A methionine on a helix of 3-isopropylmalate dehydrogenase, an enzyme of leucine biosynthesis, lay among the aromatic rings of an 80-residue minibinder. That binder was the starting point for a series of mutations. Every interface described here was predicted, and every change in binding was computed from those structures rather than measured.

The target: MKIAVLPGDGIGPEIISQAVKVLEALKSEGAKIEMETAPIGGAGYDAAGDPLPEATLKLAREADAVLLGAVGGPQYDTLDRPLRPERGLLRIRKELNLFANLRPALLYPELASASSLKPEVVSGLDLMIVRELTGDVYFGQPRGIETRNGERVGFNTMLYSESEVRRVAHVAFGIAMKRGKKLCSVEKANVLECSELWKEIMIEVAKDYPEVELSHMYVDNAAMQLIRAPKQFDTIVTGNIFGDILSDAASMLSGSIGMLPSASLDEHNKGMYEPIHGSAPDIAGKNLANPLATILSVAMMYRYTFADLATADRIENAVKQVIAKGYRTGDIWTEGTQKVSCSEMGDAVVVAL

The starting binder: GRAAVYSMIFKLYYKLLAMRRALIKSNASAADREAQKERISEIIDELFAPWEKFYNNPDLSEEELEEIYEFLEKMEEKYF

The predicted pose of the binder on its target:
Amino acid sequence: MKIAVLPGDGIGPEIISQAVKVLEALKSEGAKIEMETAPIGGAGYDAAGDPLPEATLKLAREADAVLLGAVGGPQYDTLDRPLRPERGLLRIRKELNLFANLRPALLYPELASASSLKPEVVSGLDLMIVRELTGDVYFGQPRGIETRNGERVGFNTMLYSESEVRRVAHVAFGIAMKRGKKLCSVEKANVLECSELWKEIMIEVAKDYPEVELSHMYVDNAAMQLIRAPKQFDTIVTGNIFGDILSDAASMLSGSIGMLPSASLDEHNKGMYEPIHGSAPDIAGKNLANPLATILSVAMMYRYTFADLATADRIENAVKQVIAKGYRTGDIWTEGTQKVSCSEMGDAVVVAL
Amino acid sequence: GRAAVYSMIFKLYYKLLAMRRALIKSNASAADREAQKERISEIIDELFAPWEKFYNNPDLSEEELEEIYEFLEKMEEKYF
């Protein structure tokens, strides 16, 4: 198993270092893990004048999986747009054809006070949102701003081909099979022909997964249901713009984004795994960041790319034990718990493996 | 009409979203956070009933739609 390790910027190197501790511990037990580090984002620009250096892209293409820290920093805000750190991230997703974005929303019972919602609503929440990343109104053609009859007109095109829908459907059904076997397809088929095609393809693909309960929900109702009764959902699959909105709303259910991992997958389950949070430049270099989202991203890597459920569960259980013992970085600390640094949290997870 | 009710429901939904974001970022005491969660829960409960009626019943009468709209206006005054 070859892992491309891309620490990036800000707190990225610090949190990646803790995830590497977990991987090194597994390697010392005999796991066949090869890691190679390369710069991306601002670090890529500093090293090679490019937020996605050619060598980094080559490594990412050759590796079995990518582990990303974070990109961005205020020192790069004056760069021309193509050179900004975030463009490296967008480019690597495109170059690796990572069309399926996985955003879990889950709540640790010990951290329930951070949620904006009552325990009755969120206790036991374990939701996965699969967002299509490469199509929809964000990328569809035609698009532009034109003058028509002396008036400026802006337009974008919501566009999906059947093959684009089919490939993300297979990923979503595959994920549902590894979870509670319930998949909710979110669209707007009462109004949008693009959504009609989306729904038809979901129904077709469902025939390959007879154990999965497929349901359909309009995006406006899905937005309401996520705040009223989010536990009704196991896995949601949806298009790019709908998923952009819904995954952001779902992350608020937990209230603790320092705990939330994410992934972006291709059709072969090769993935880029990363925490949902950003580079946090204001605390970079201070050993204060929460490494747990990055460590849980490694658990996702084992679950979804390496198909090693035992190792994924082991890492997830180690995180649960650390939280249960009362260890907290500052972002999740409350009165009566033990405040720890980023490196101390990583060490605690390794001990609990 | 239906458009007015829909717009009002989602106006209140987005105000609620702003309240939730503010709570997440808040340094408020445990007691104040619990009070804000209770207020958010009340808004969710009161918003959901008119939403379900509207969503599940495409053929609501003008009178029924007006009743929903008036309820939503009272909600806005009460909570926002």

The methionine was the target's Met224, and the binder surrounded it with Phe10 and Tyr13 from helix 1 and Leu47 and Trp51 from helix 2. Nearby, the target offered the polar side chains of Asp220, Asn221 and Arg228. Farther along helix 1, the binder met the target's Met252 and a loop carrying Ser116 and Leu117.

Step 1 was Phe48Ser, in helix 2, and according to the prediction it made the binder far worse at holding the target. The phenylalanine had rested against the target's Gln225 and Arg228, whereas serine only grazed Arg228. Long polar side chains have carbon stems that a ring can cover, and serine was probably too short to do so.

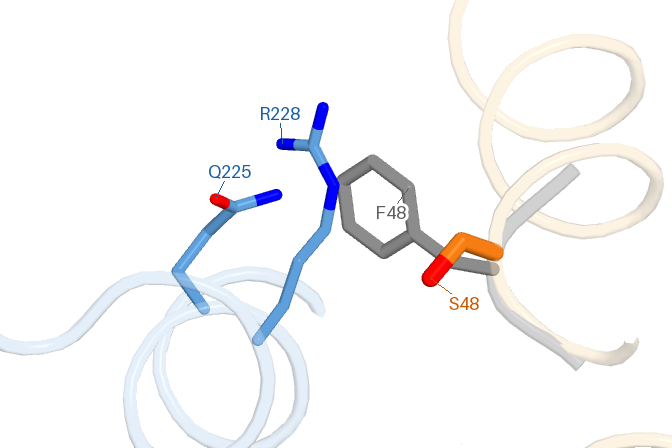
Phe48Ser beside Gln225 and Arg228, with the old side chain in gray, the new one in orange and the target's residues in blue. These views use one predicted model apiece and draw its polar contacts as dashes; only those that persist from model to model count as bonds in the text.

In step 2, the Ser7Asp variant showed essentially unchanged predicted binding. Neither side chain at this helix 1 position kept in touch with the target, so the new charge apparently had little to act on. The binder's Ile24 picked up a contact with the target's Gly255, but the starting design stayed in place.

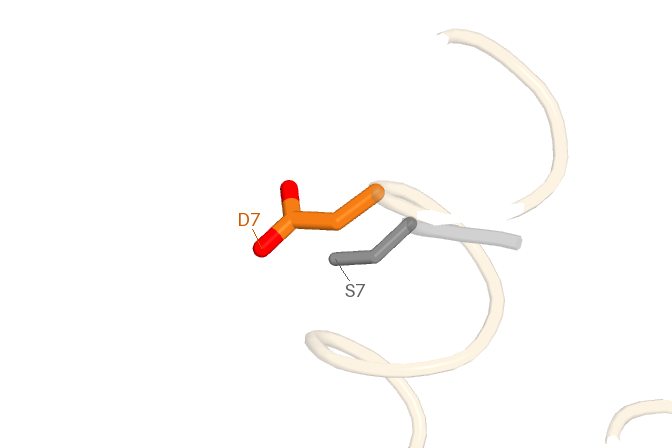
Ser7Asp, with no target residue near enough to draw.

Step 3, Tyr55Leu in helix 2, was classed by the prediction as affinity-reducing. Tyrosine had lain against both Tyr218 and Asn221 of the target, and leucine reached only Asn221. The longer, flatter side chain seemed better suited to spanning the two.

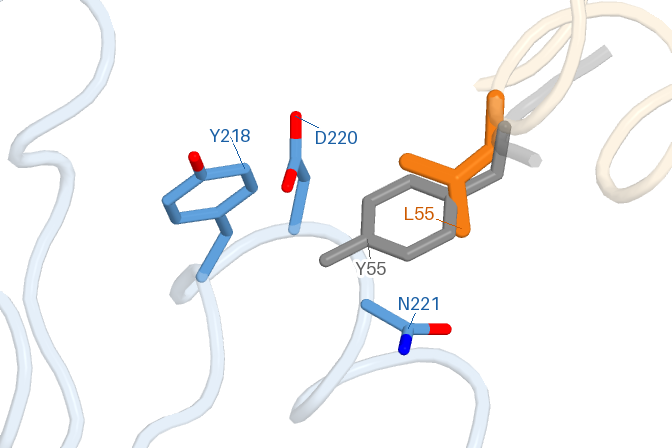
Tyr55Leu with the target's Tyr218, Asp220 and Asn221.

After Pro50Ala, in step 4, the computed affinity turned out higher. Neither residue made a lasting contact with the target, which suggested an indirect effect. Proline lacks the backbone NH that a helix uses for hydrogen bonding, so alanine may have let helix 2 settle more comfortably, and the binder's nearby Phe48 did now reach the target's Met224. This became the best design so far, and Ala50 was carried forward.

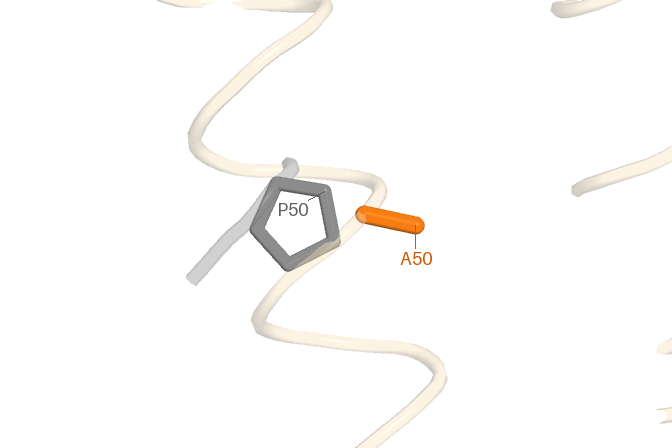
Pro50Ala, with no target residue within drawing range.

Step 5 combined Phe10Met, Arg21Glu and Met75Leu, and the modelled grip on the target loosened sharply. Methionine did not retain Phe10's hold on the target's Asp220 and Met224. Glu21 still touched the target's Met252, but the charge reversal ended a salt bridge with its Asp248. The binder's Leu17 also came away from Met252, while position 75, in helix 3, stayed outside the interface. This step alone could not divide the loss among the mutations.

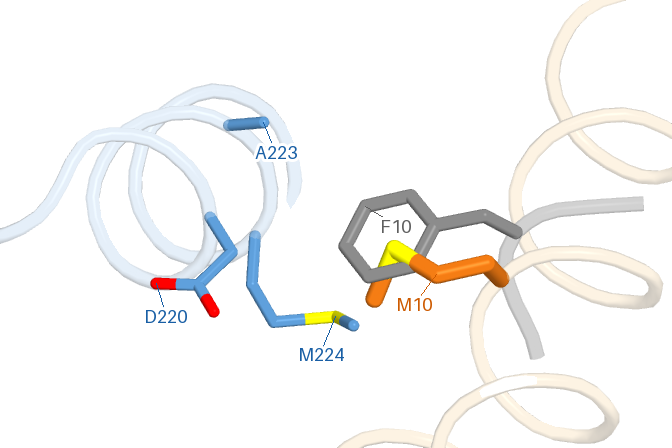
Phe10Met with the target's Asp220, Ala223 and Met224.

Step 6 tried Met75Leu by itself, and its affinity was estimated to be close to that of the best design so far. Neither methionine nor leucine engaged the target, and the mutation was not adopted here. The previous loss therefore probably came from Phe10Met, Arg21Glu or both.

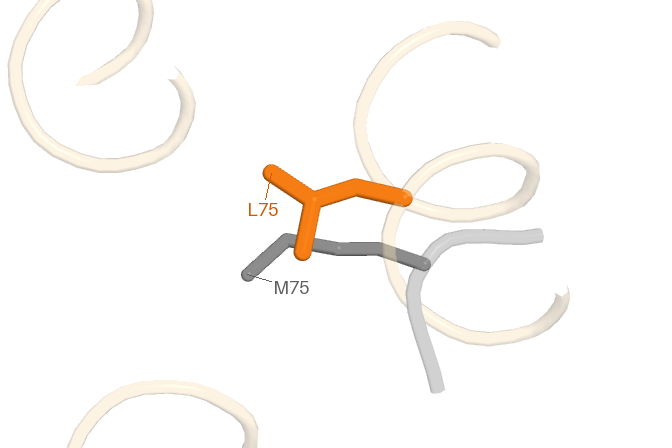
Met75Leu, with no target residue close enough to show.

Tyr6Arg, in step 7, was predicted to make the binder worse at holding the target. This helix 1 tyrosine had leaned on the target's Asp220 and hydrogen-bonded to it. Arginine formed a salt bridge with Asp220, but also brought its positive charge close to the target's Lys188. Repulsion from that neighbour may have outweighed the new pairing.

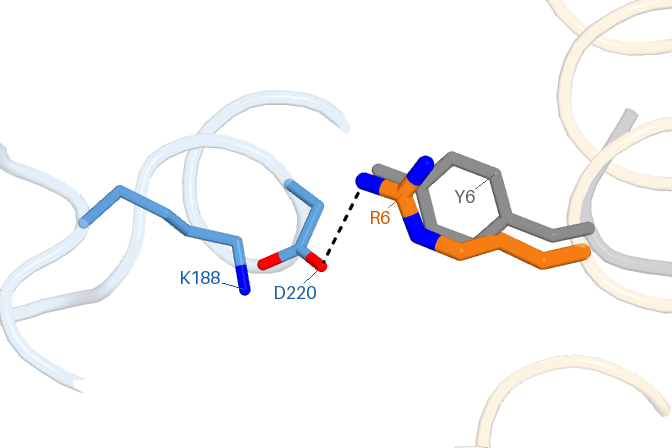
Tyr6Arg with the target's Lys188 and Asp220.

In step 8, the Trp51Tyr variant showed much poorer predicted binding. Tryptophan had covered the target's Asp220, Asn221 and Met224 while hydrogen-bonding to Asn221. Tyrosine stayed against Asn221 and Met224 and bonded to the Asn221 backbone, but no longer reached Asp220. A single ring, even with a polar group, apparently could not replace the broad indole.

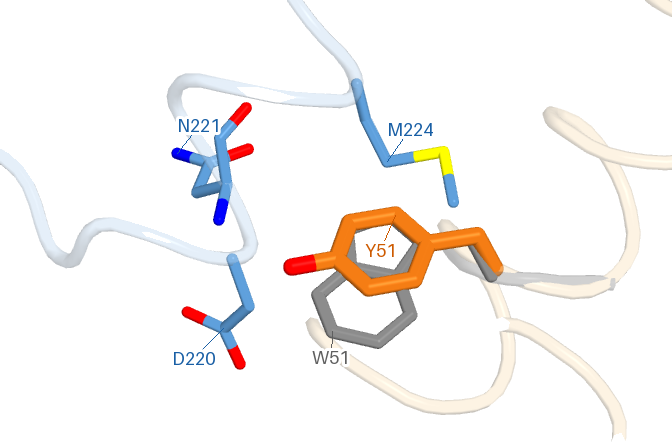
Trp51Tyr with the target's Asp220, Asn221 and Met224.

Step 9 grouped Phe10Tyr, Arg33Ile and Trp51Phe, a set computed to be strongly affinity-reducing. Tyr10 kept the old contacts and added a hydrogen bond to the backbone of the target's Asp220. In helix 2, Arg33 had bonded to the target's backbone at Ser113 and Ala114, whereas isoleucine merely brushed Ser113. Phe51 lost both the Asp220 contact and the hydrogen bond to Asn221. That echoed step 8, though no single mutation could be held responsible.

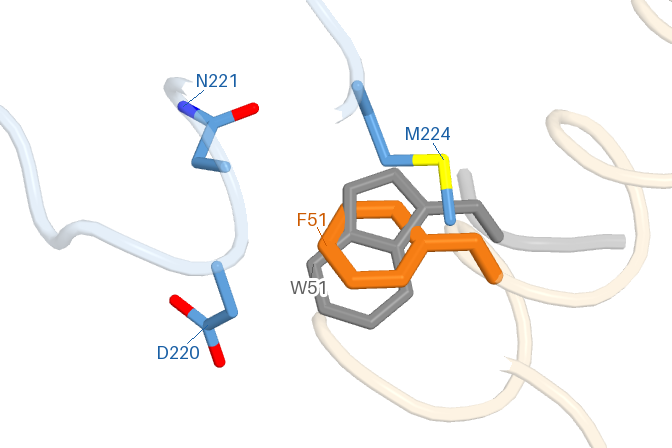
Trp51Phe with the target's Asp220, Asn221 and Met224.

Following Ile40Lys, in step 10, the modelled affinity came out lower. This helix 2 isoleucine had only skimmed the target's Ser116 and Leu117. Lysine settled against Ser116, but the binder's Arg20 lost its hydrogen bond to that serine and its contact with both loop residues. The lysine may have displaced the arginine through crowding or like charge, and new contacts elsewhere did not compensate.

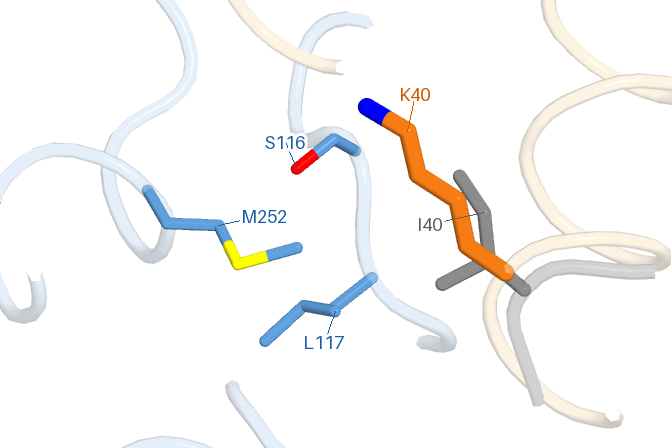
Ile40Lys with the target's Ser116, Leu117 and Met252.

Step 11 brought Tyr14Arg, Leu16Lys and Leu23Phe into helix 1, and the predicted grip slackened greatly. Tyr14 and Leu16 had lightly touched the target's Ile245 and Ile227, respectively, and Leu23 had sat against its Ser116. The variant could not be placed reliably on the target, so there were no new contacts to interpret. Charges beside hydrophobic residues were one possible cause, and the bulkier ring another.

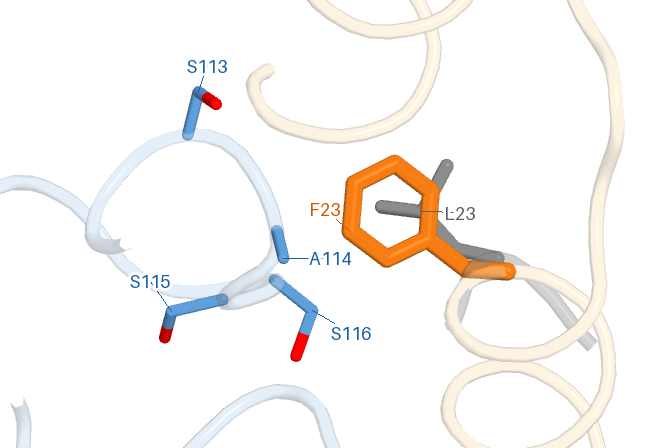
Leu23Phe with the target's Ser113, Ala114, Ser115 and Ser116.

Step 12 joined Ser7Asp, Arg20Met and Met75Leu, and affinity was estimated to be higher than that of the best design so far. Met20, in helix 1, gave up arginine's hydrogen bond to the target's Ser116, but stayed against Ser116 and Leu117 and also reached Ile227 and Met252. A flexible, nonpolar side chain plausibly suited this largely hydrophobic patch. The binder's Ile24 slipped off Ser116, and positions 7 and 75 remained clear of the target. Their mutations had each made little difference alone, which hinted at Arg20Met, but it was never tested separately. All three were carried forward.

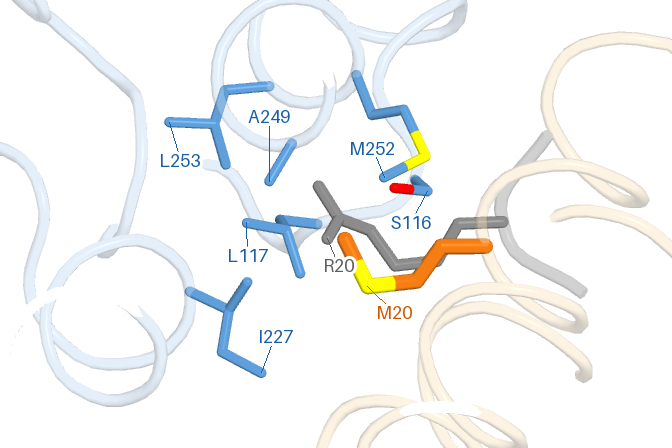
Arg20Met with the target's Ser116, Leu117, Ile227, Ala249, Met252 and Leu253.

According to the prediction, Ala49Glu in step 13 left the binder no better or worse at holding the target. This helix 2 position had no consistent partner on the target before or after, and the alanine stayed.

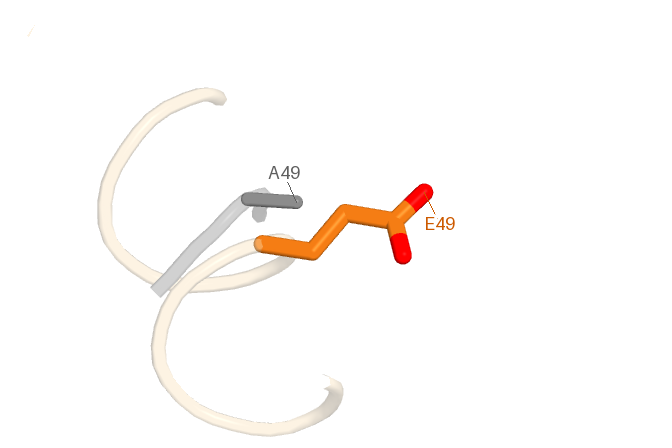
Ala49Glu, with no target residue near enough to appear.

In step 14, the Tyr6His variant showed about the same computed binding. Histidine no longer lay against the target's Asp220 but preserved a hydrogen bond to it. Together with step 7, this suggested that the position suited a hydrogen-bonding group without a fixed positive charge. Tyrosine was retained.

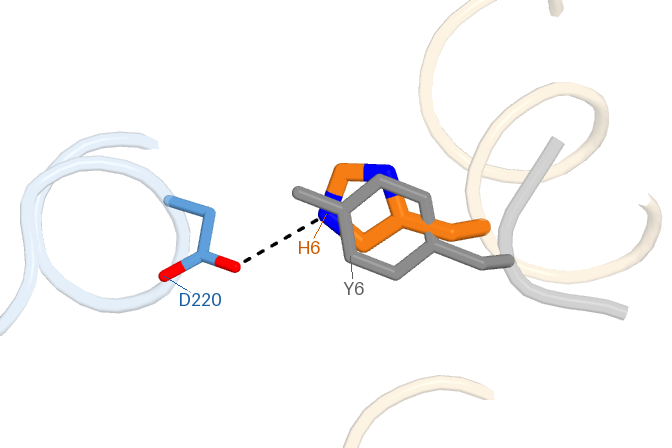
Tyr6His with the target's Asp220.

Step 15, comprising Tyr13Lys, Leu16Lys and Met20Asp, was predicted to be strongly affinity-reducing. Tyr13 had covered the target's Ala223, Met224 and Ile227 and bonded to the Ala223 backbone. Leu16 had grazed Ile227, and Met20 had occupied the adjoining hydrophobic patch. No dependable structure of the complex emerged, so contacts could not explain the loss, although burying charges against such a nonpolar surface would likely have been costly.

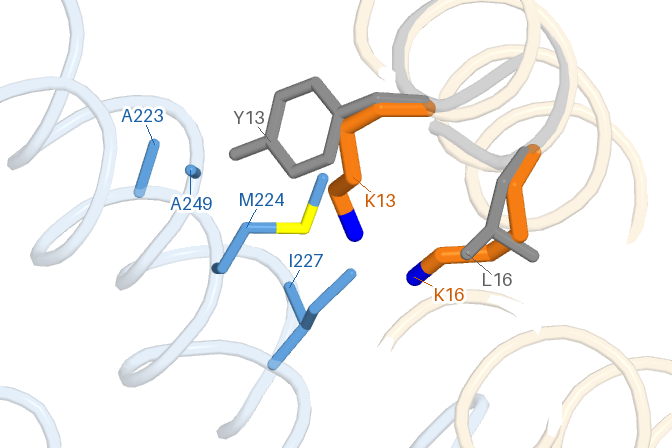
Tyr13Lys and Leu16Lys laid onto the earlier design's pose, with the target's Ala223, Met224, Ile227 and Ala249.

The best design overall came from step 12. It carried Ser7Asp, Arg20Met, Pro50Ala and Met75Leu, had a confidently modelled interface, and was predicted to bind far better than the starting design.

Its sequence: GRAAVYDMIFKLYYKLLAMMRALIKSNASAADREAQKERISEIIDELFAAWEKFYNNPDLSEEELEEIYEFLEKLEEKYF

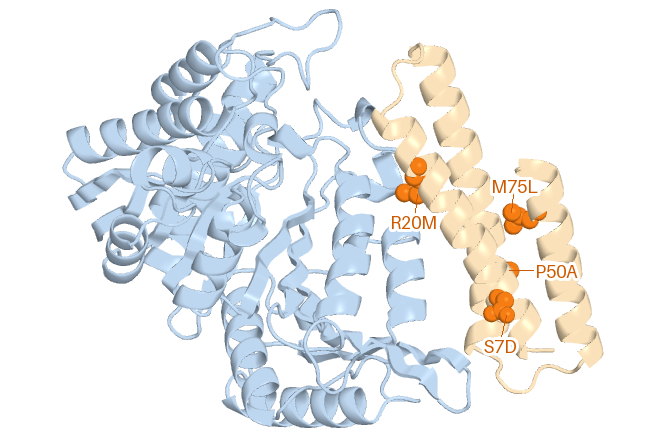
The whole final complex, with the target in pale blue, the binder in pale orange and the side chains that differ from the start as orange spheres.

Against this target, the predictions favored large aromatic side chains along the stretch from Tyr218 to Arg228. The binder's Phe48 and Trp51 had the strongest support, followed by Tyr55, and each fared worse when made smaller. Phe10 and Tyr13 completed the cover over the target's Met224, though they were changed only in combinations. Binder position 6 accepted tyrosine or histidine as a partner for the target's Asp220.

The favored design also placed a nonpolar Met20 against the target's Leu117, Ile227 and Met252, and had alanine instead of proline at position 50. Its charged interface residues had specific partners on the target: Arg21 paired with Asp248, Glu38 with Lys118, and Arg33 and Lys37 with the backbone of Ser113 and Ser115. The predictions argued against positive charge at binder positions 6 and 40 and, less directly, against reversing the charge at 21 or adding charges where helix 1 faced the target's hydrophobic surface.